Scientist: The starting design is an antibody Fv against ferrous iron transport protein A from Bacillota.

The target sequence: MPLPIAPAGEELTVKKVLLDDKNKRHFENLGITIGSKITVVSQVGGNVILKVREGRLALDRTQAMKILV

The starting Fv: VH: QVQLQQSGPRLVRPSQTLSLTCAISGDSVTSSFKVWNWIRQSPSRGLEWLGYTYLRSRWLNDYAVSVKSRITVNPDTSRNQFTLQLNSVTPEDTALYYCARNNEDFVLAYWGQGTLVTVSS VL: QSALTQPASVSGSPGQSITISCTGTSSDVKDMEFASWYQQHPDKAPKVLLYYVDERASGVSSRFSGSKSGNTASLTISGLQAEDQADYHCSSLDTNGRWVFGGGTKLTVL

Predicted complex (target, then binder):
């Protein structure tokens, strides 16, 4: 399920990342890889706010759509 | 084993409301990661996704722009089903209507049997 | 007019390979990373063959394969068989998470 339409407030496991290798490595450095635990905190306008480990990240919706949980 | 069983009238007059039901067995309409869809098929337009409902923090919907002003998709948790309501129908709404659910890879893997709805006077 | 463009028909002989194209025509579906393919025989509901461009659904023959170049996804059927005669629909997700479908391609096996 694409991340922006997955249940909010639940711990999700990253199943697949449909991004090119450059962007995929960038997300890996932020803690978003296959098997990572993430939680959608909120969605505001065109942004998706995630909890990853102890931090929070903001992704635009187009990027977030390519993170499958 | 998940099964989707459709029901509803097969003939609807112009300007009336088309109402269809999709009964669910082997799963729950409230299941996480499940999105409950209506799709229709006609010779002139092929397959056309109409809309869905799903449960997050609350029940949410999304609809195709072409029907957004006329469509409602609702869950019915007590009967474990979901419904399509399409208002103000015209002969252009004549189609074979399907309900469908996604699988774990978010593809439409489970389809109802289809309901041919004719809109004519 | 669909956001995904497919040829209306394609034909091939038993044993040949054929390819059906699907091109994203709007900014919302141009990258085609969500390209999926459905097979539909007469009087039957569509059946998913491929998703995420090239991943085969459970139980689908390896004769069905997928690829993508730019904003065009392709379904290739190798070793064409009579039972492959069907309608083939491409699908994707737009940037709002809505399913979109191509107009469909009728495959005739001669």
């Amino acid at each position: 399920m694409p991340l922006p339409i997955a249940p909010a407030g639940e711990e999700l496991t990253v199943k697949k990342v449909l991004l090119d290798d450059k962007n995929k490595r960038h997300f890996e450095n932020l803690g978003i890889t296959i098997g990572s635990k993430i939680t959608v905190v909120s969605q505001v306008g065109g942004n998706v706010i995630l909890k990853v480990r102890e931090g929070r990240l903001a992704l635009d919706r187009t990027q977030a759509m390519k993170i499958l949980v | 084993q998940v099964q989707l069983q459709q029901s509803g009238p097969r003939l609807v007059r112009p300007s009336q409301t088309l109402s269809l039901t999709c009964a669910i067995s082997g799963d729950s309409v409230t299941s996480s990661f499940k999105v409950w869809n209506w799709i229709r098929q006609s010779p002139s337009r092929g397959l056309e996704w109409l809309g869905y409902t799903y449960l997050r923090s609350r029940w949410l919907n999304d609809y195709a722009v072409s029907v957004k002003s006329r469509i409602t998709v609702n869950p019915d948790t007590s009967r474990n089903q979901f419904t399509l309501q399409l208002n103000s129908v015209t002969p252009e709404d004549t189609a074979l209507y399907y309900c469908a659910r996604n699988n774990e890879d978010f593809v439409l893997a489970y389809w109802g049997q289809g309901t041919l709805v004719t809109v004519s006077s | 007019q669909s956001a995904l463009t497919q040829p209306a028909s394609v034909s091939g002989s038993p044993g040949q390979s054929i390819t059906i194209s699907c091109t994203g025509t709007s900014s919302d579906v141009k990258d085609m990373e969500f390209a999926s393919w459905y097979q539909q025989h007469p009087d039957k509901a569509p059946k998913v063959l491929l998703y995420y461009v090239d991943e085969r659904a459970s139980g689908v023959s390896s004769r069905f394969s997928g690829s993508k170049s730019g904003n065009t996804a392709s379904l290739t059927i190798s070793g064409l068989q009579a039972e492959d005669q069907a309608d083939y629909h491409c699908s994707s997700l737009d940037t709002n998470g809505r399913w979109v479908f191509g107009g469909g391609t009728k495959l005739t096996v001669l």

How does it sit?

Colleague: Both the structures and the binding changes are computed, with no measurement to confirm them. Numbering is sequential along each chain, not by an antibody scheme.

Heavy-chain F33 rests on target M1, L12 and V69, and heavy-chain F106 on target M1, P2 and I5. Light-chain F34 covers target P2, L18, M65 and L68, while light-chain Y52 lies against target K16, L18 and L68. Around this largely hydrophobic patch, light-chain D31 and E55 form salt bridges with target K66 and K16, respectively.

Scientist: Following heavy-chain F33K, how does binding compare with the start, our first template?

Colleague: It is predicted to bind comparably. In CDR-H1, the ring's packing on target M1, L12 and V69 gives way to a lysine that only grazes M1 and V69. The contacts don't explain why that costs so little.

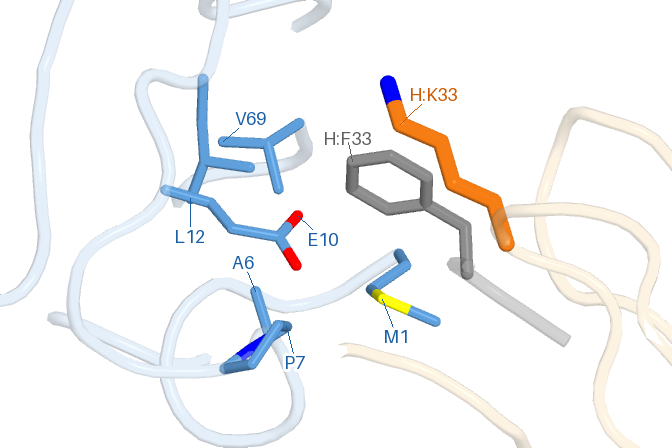
Heavy-chain F33K near target M1, L12 and V69, with the old side chain gray, the new one orange and target residues blue. Each close-up shows one of several predicted models, with close polar atoms joined by dashes; some don't hold up in repeat predictions, and the text doesn't count them.

Scientist: Should I prioritize heavy-chain F106S?

Colleague: No, predicted binding falls. This CDR-H3 ring covers target M1, P2 and I5, whereas serine hardly reaches M1. Heavy-chain F33 also loses its packing on target M1 and L12. A small polar group probably cannot cover this nonpolar surface.

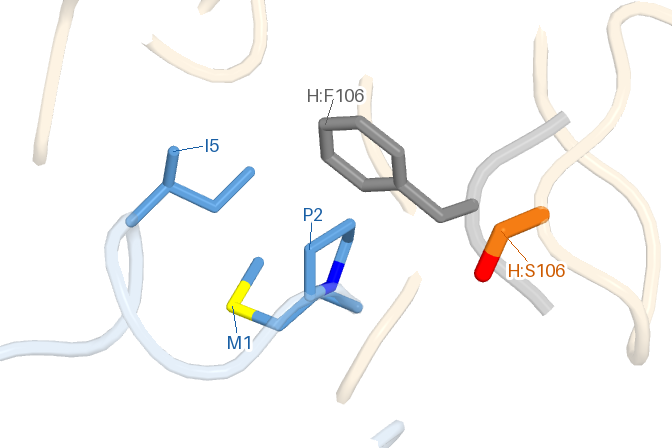
Heavy-chain F106S beside target M1, P2 and I5.

Scientist: Judge heavy-chain E104R: does binding drop?

Colleague: No, it holds steady in the prediction. The CDR-H3 glutamate has a backbone hydrogen bond to target K15, while arginine instead puts a positive charge near that lysine. This looks unfavorable, so the position may contribute little.

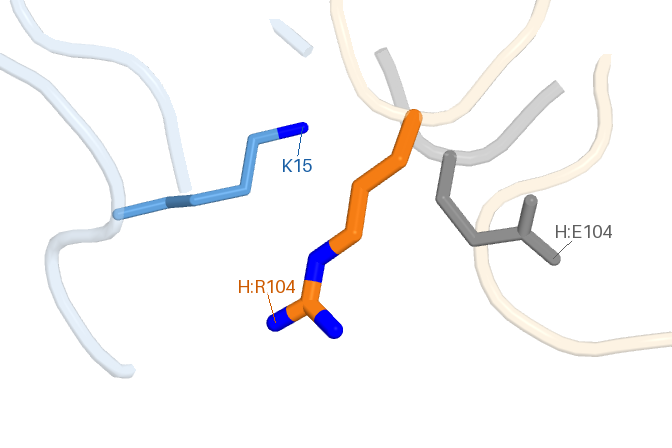
Heavy-chain E104R beside target K15.

Scientist: True or false: heavy-chain S32R/R56Q would boost affinity.

Colleague: True, predicted affinity goes up, and this becomes the template. In CDR-H1, S32 has no stable contact, but arginine reaches target E10 to form a salt bridge. In CDR-H2, Q56 keeps the old arginine's packing on target P7 and adds hydrogen bonds to the backbone of P4 and A6. Light-chain E33 and T95 also settle against target L18 and T62, respectively. Both mutations plausibly help, but this step cannot separate them.

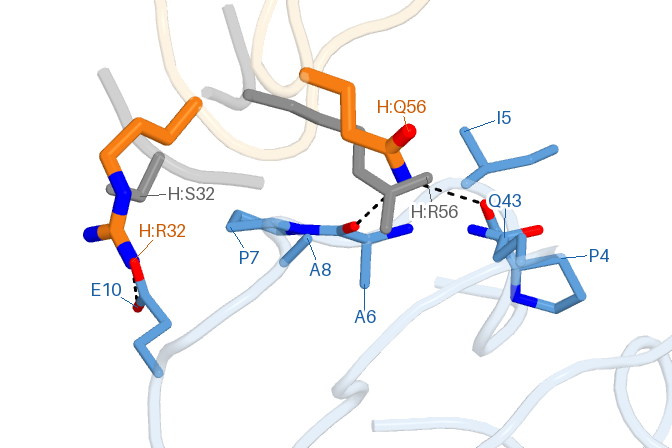
Heavy-chain S32R/R56Q with target P4, A6, P7 and E10.

Scientist: Classify light-chain F34V: affinity-enhancing, affinity-reducing or neutral?

Colleague: Affinity-reducing, as modelled. The CDR-L1 phenylalanine spans target P2, L18, M65, K66 and L68, and valine merely brushes L18. Heavy-chain Q56 loses its bond to target P4, though light-chain T95 gains a backbone hydrogen bond to target R61. Valine is hydrophobic too, so reach seems to matter here.

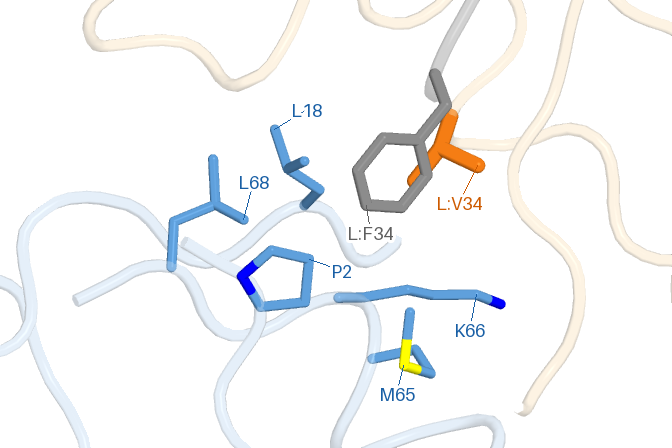
Light-chain F34V among target P2, L18, M65, K66 and L68.

Scientist: In your opinion, does heavy-chain F33P push affinity up or down?

Colleague: Down, by a large predicted margin. Proline keeps the ring's contacts with target M1 and P7 but loses L12. The wider interface shifts as well: heavy-chain E104 loses its bond to target K15 and light-chain F34 leaves target P2, while new contacts include heavy-chain V35 on target I5. Proline's constrained backbone may distort CDR-H1, which would explain why lysine is better tolerated.

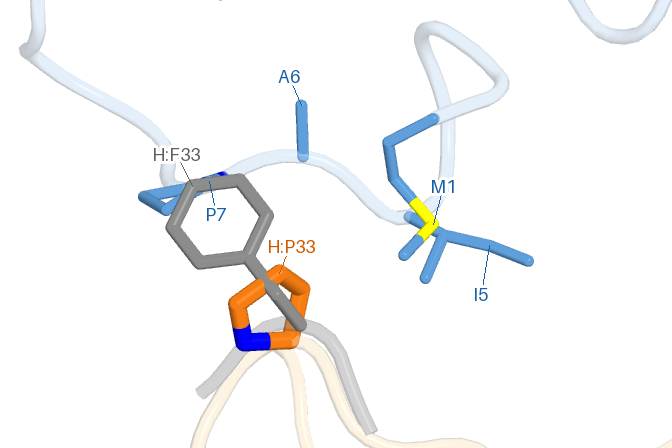
Heavy-chain F33P near target M1 and P7, with the old binder laid onto the new pose.

Scientist: Following light-chain D31G, how does the binder compare with the template?

Colleague: Computed binding is comparable. Glycine removes the CDR-L1 salt bridge to target K66 and makes no lasting contact itself. Charge pairs often yield little net benefit when water competes for them, which may apply here.

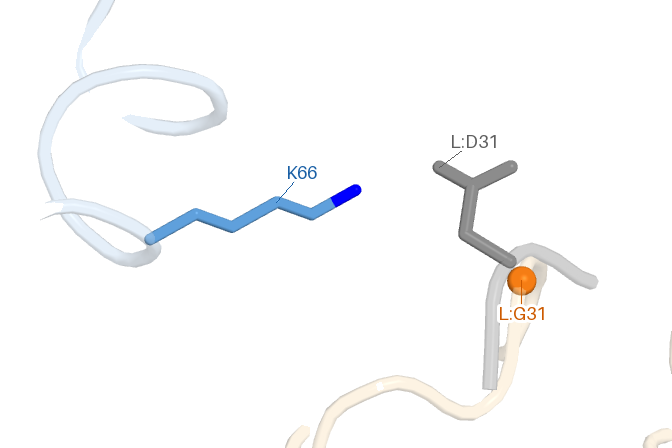
Light-chain D31G beside target K66.

Scientist: Should I prioritize light-chain D31S?

Colleague: There's no particular reason to, as expected binding is about unchanged. Serine replaces the salt bridge with a hydrogen bond to target K66, and light-chain F34 slips off target P2. Together with glycine, this suggests the charge is dispensable.

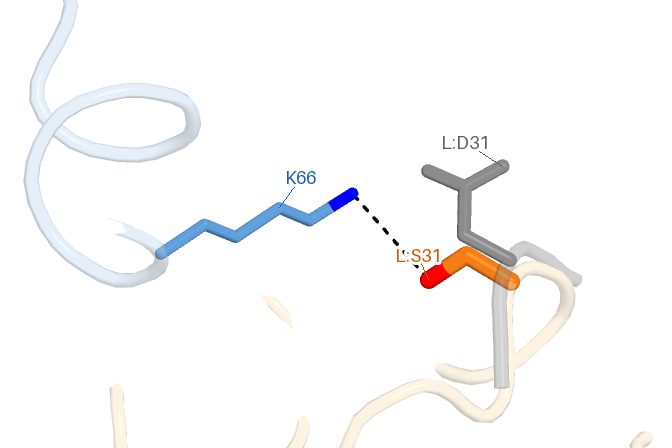
Light-chain D31S beside target K66.

Scientist: Judge heavy-chain K34R: does binding drop?

Colleague: No, it is predicted to hold. Either side chain at this CDR-H1 position only skims target M1, and the positive charge is conserved.

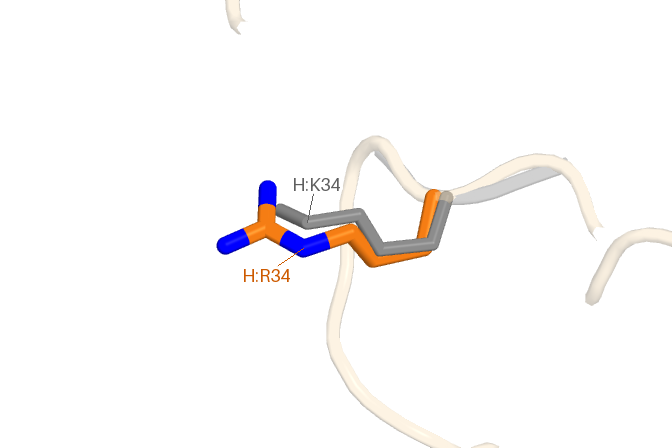
Heavy-chain K34R, with no target residue close enough to draw.

Scientist: True or false: heavy-chain F33T would boost affinity.

Colleague: False, modelled affinity goes down. Of the ring's contacts with target M1, P7 and L12, threonine keeps only M1. Lost packing is unlikely to be the whole reason, since lysine is tolerated, albeit in the earlier template. Perhaps a long flexible side chain suits this loop better than a short one branched near the backbone.

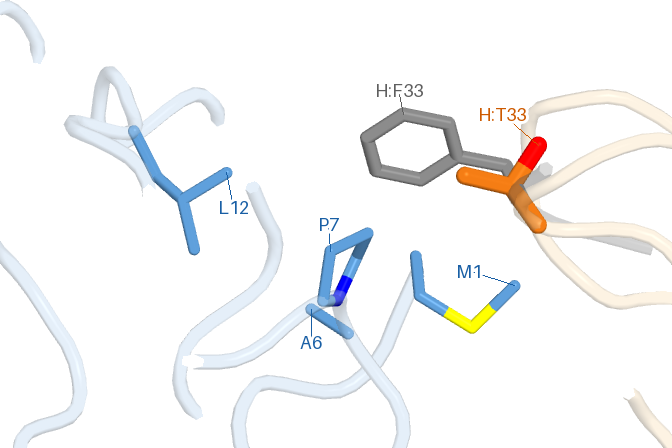
Heavy-chain F33T near target M1, P7 and L12.

Scientist: How would you classify light-chain N96Y?

Colleague: Neutral, by prediction. The CDR-L3 asparagine scarcely meets target R61, and the larger tyrosine only grazes I5 and R61. Light-chain T95 gains a backbone hydrogen bond to target R61, while heavy-chain Q56 trades its bond to target P4 for packing on A6. The added bulk apparently finds little to rest on.

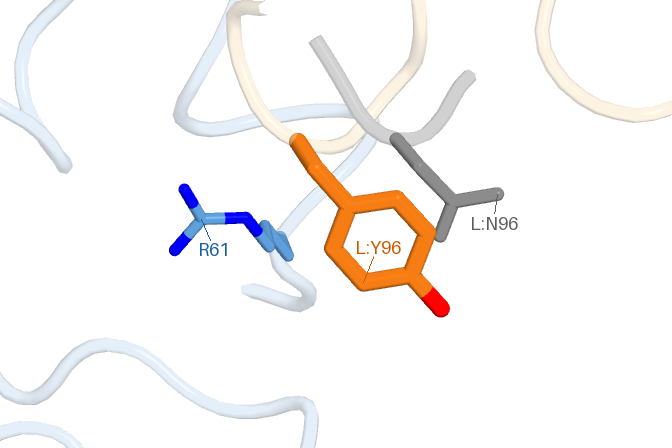
Light-chain N96Y beside target R61.

Scientist: Does heavy-chain Y54N push affinity up or down?

Colleague: Neither direction, it seems from the prediction. The CDR-H2 tyrosine lies against target I5, which asparagine hardly touches. Heavy-chain Q56 moves a hydrogen bond from the backbone of target P4 to that of I5, and light-chain T95 leaves target T62. This ring's narrow contact appears expendable.

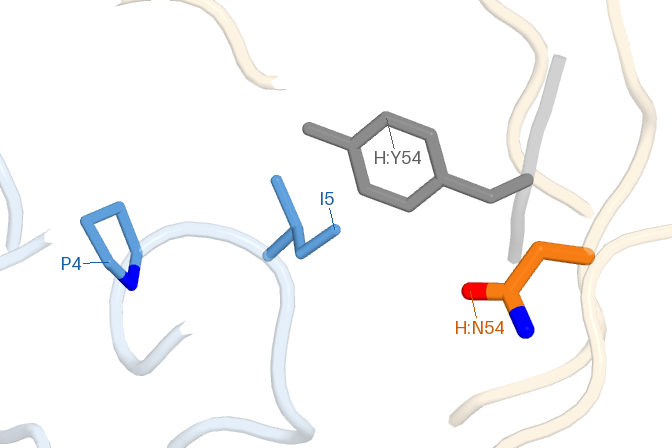
Heavy-chain Y54N near target P4 and I5.

Scientist: Following heavy-chain L55Y, how does binding compare?

Colleague: It is predicted to bind better, making this the new template. Neither leucine nor tyrosine has a stable target contact, but their CDR-H2 neighbors adjust. Heavy-chain Y54 and Q56 both gain hydrogen bonds to the backbone of target I5. Q56 also packs against target A6 while giving up its bonds to P4 and A6. The benefit may be indirect, through the loop's shape.

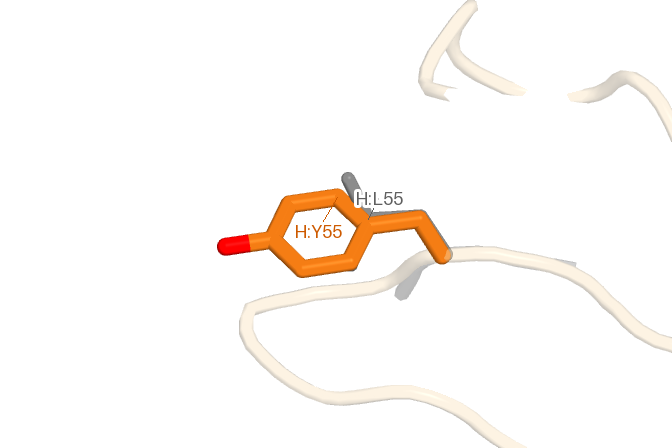
Heavy-chain L55Y, with the old binder laid onto the new pose and no target residue close enough to draw.

Scientist: Should I prioritize light-chain E33A?

Colleague: Not especially, since computed binding stays about level. This CDR-L1 glutamate rests on target L18 and forms a salt bridge with K66, and alanine barely reaches either. Light-chain D31 and T95 also lose packing on target K66 and T62, respectively. Again, an individual charge pair with that lysine seems to matter little.

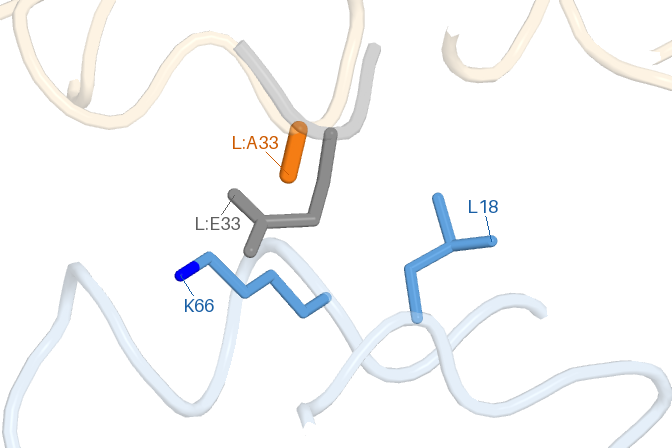
Light-chain E33A near target L18 and K66.

Scientist: Judge light-chain G97V: does binding drop?

Colleague: No, predicted binding climbs, and the mutation joins the template. Glycine in CDR-L3 only brushes target M65, whereas valine nestles against P2, P4 and I5. Covering that nonpolar stretch probably outweighs the losses: the bond from heavy-chain Y54 to target I5, and packing by heavy-chain Q56 on target A6 and light-chain L93 on target M65.

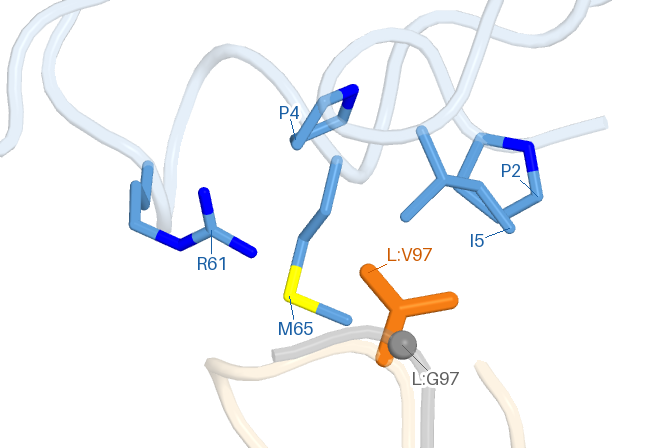
Light-chain G97V among target P2, P4, I5 and M65.

Scientist: Which design is best overall?

Colleague: The one carrying heavy-chain S32R/L55Y/R56Q and light-chain G97V. It is predicted to bind far better than the start, with a confidently modelled interface.

Its sequence: VH: QVQLQQSGPRLVRPSQTLSLTCAISGDSVTSRFKVWNWIRQSPSRGLEWLGYTYYQSRWLNDYAVSVKSRITVNPDTSRNQFTLQLNSVTPEDTALYYCARNNEDFVLAYWGQGTLVTVSS VL: QSALTQPASVSGSPGQSITISCTGTSSDVKDMEFASWYQQHPDKAPKVLLYYVDERASGVSSRFSGSKSGNTASLTISGLQAEDQADYHCSSLDTNVRWVFGGGTKLTVL

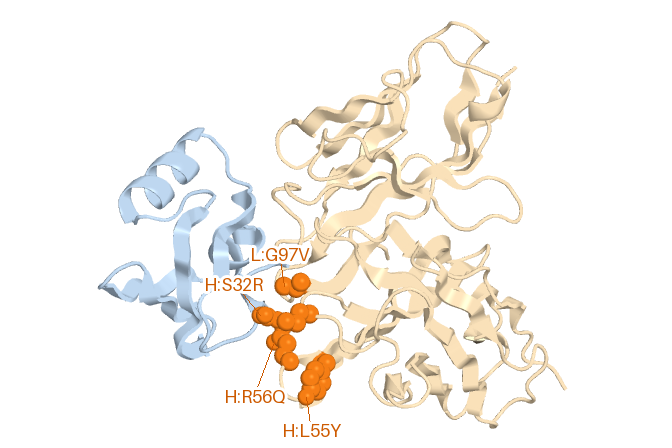
The whole final complex, with the target pale blue, the binder pale orange and side chains that differ from the start as orange spheres.

Scientist: So what does this target want from a binder?

Colleague: The predictions favor broad hydrophobic cover of target M1, P2, P4 and I5, extending to L18, M65 and L68. That means keeping the rings at heavy-chain F106 and light-chain F34, with a compact nonpolar side chain like valine at light-chain 97. Phenylalanine also suits heavy-chain 33, though lysine is tolerated.

Around that patch, they favor heavy-chain R32 and Q56, judged only as a pair, facing target E10 and the backbone near I5. Tyrosine is preferred to leucine at heavy-chain 55 despite making no steady contact. The acidic residues at light-chain 31 and 33 and heavy-chain 104 each look replaceable, while light-chain Y52 and E55 make contacts whose importance is untested.

The predictions argue against shrinking heavy-chain F106 or light-chain F34, and against threonine or, above all, proline at heavy-chain 33.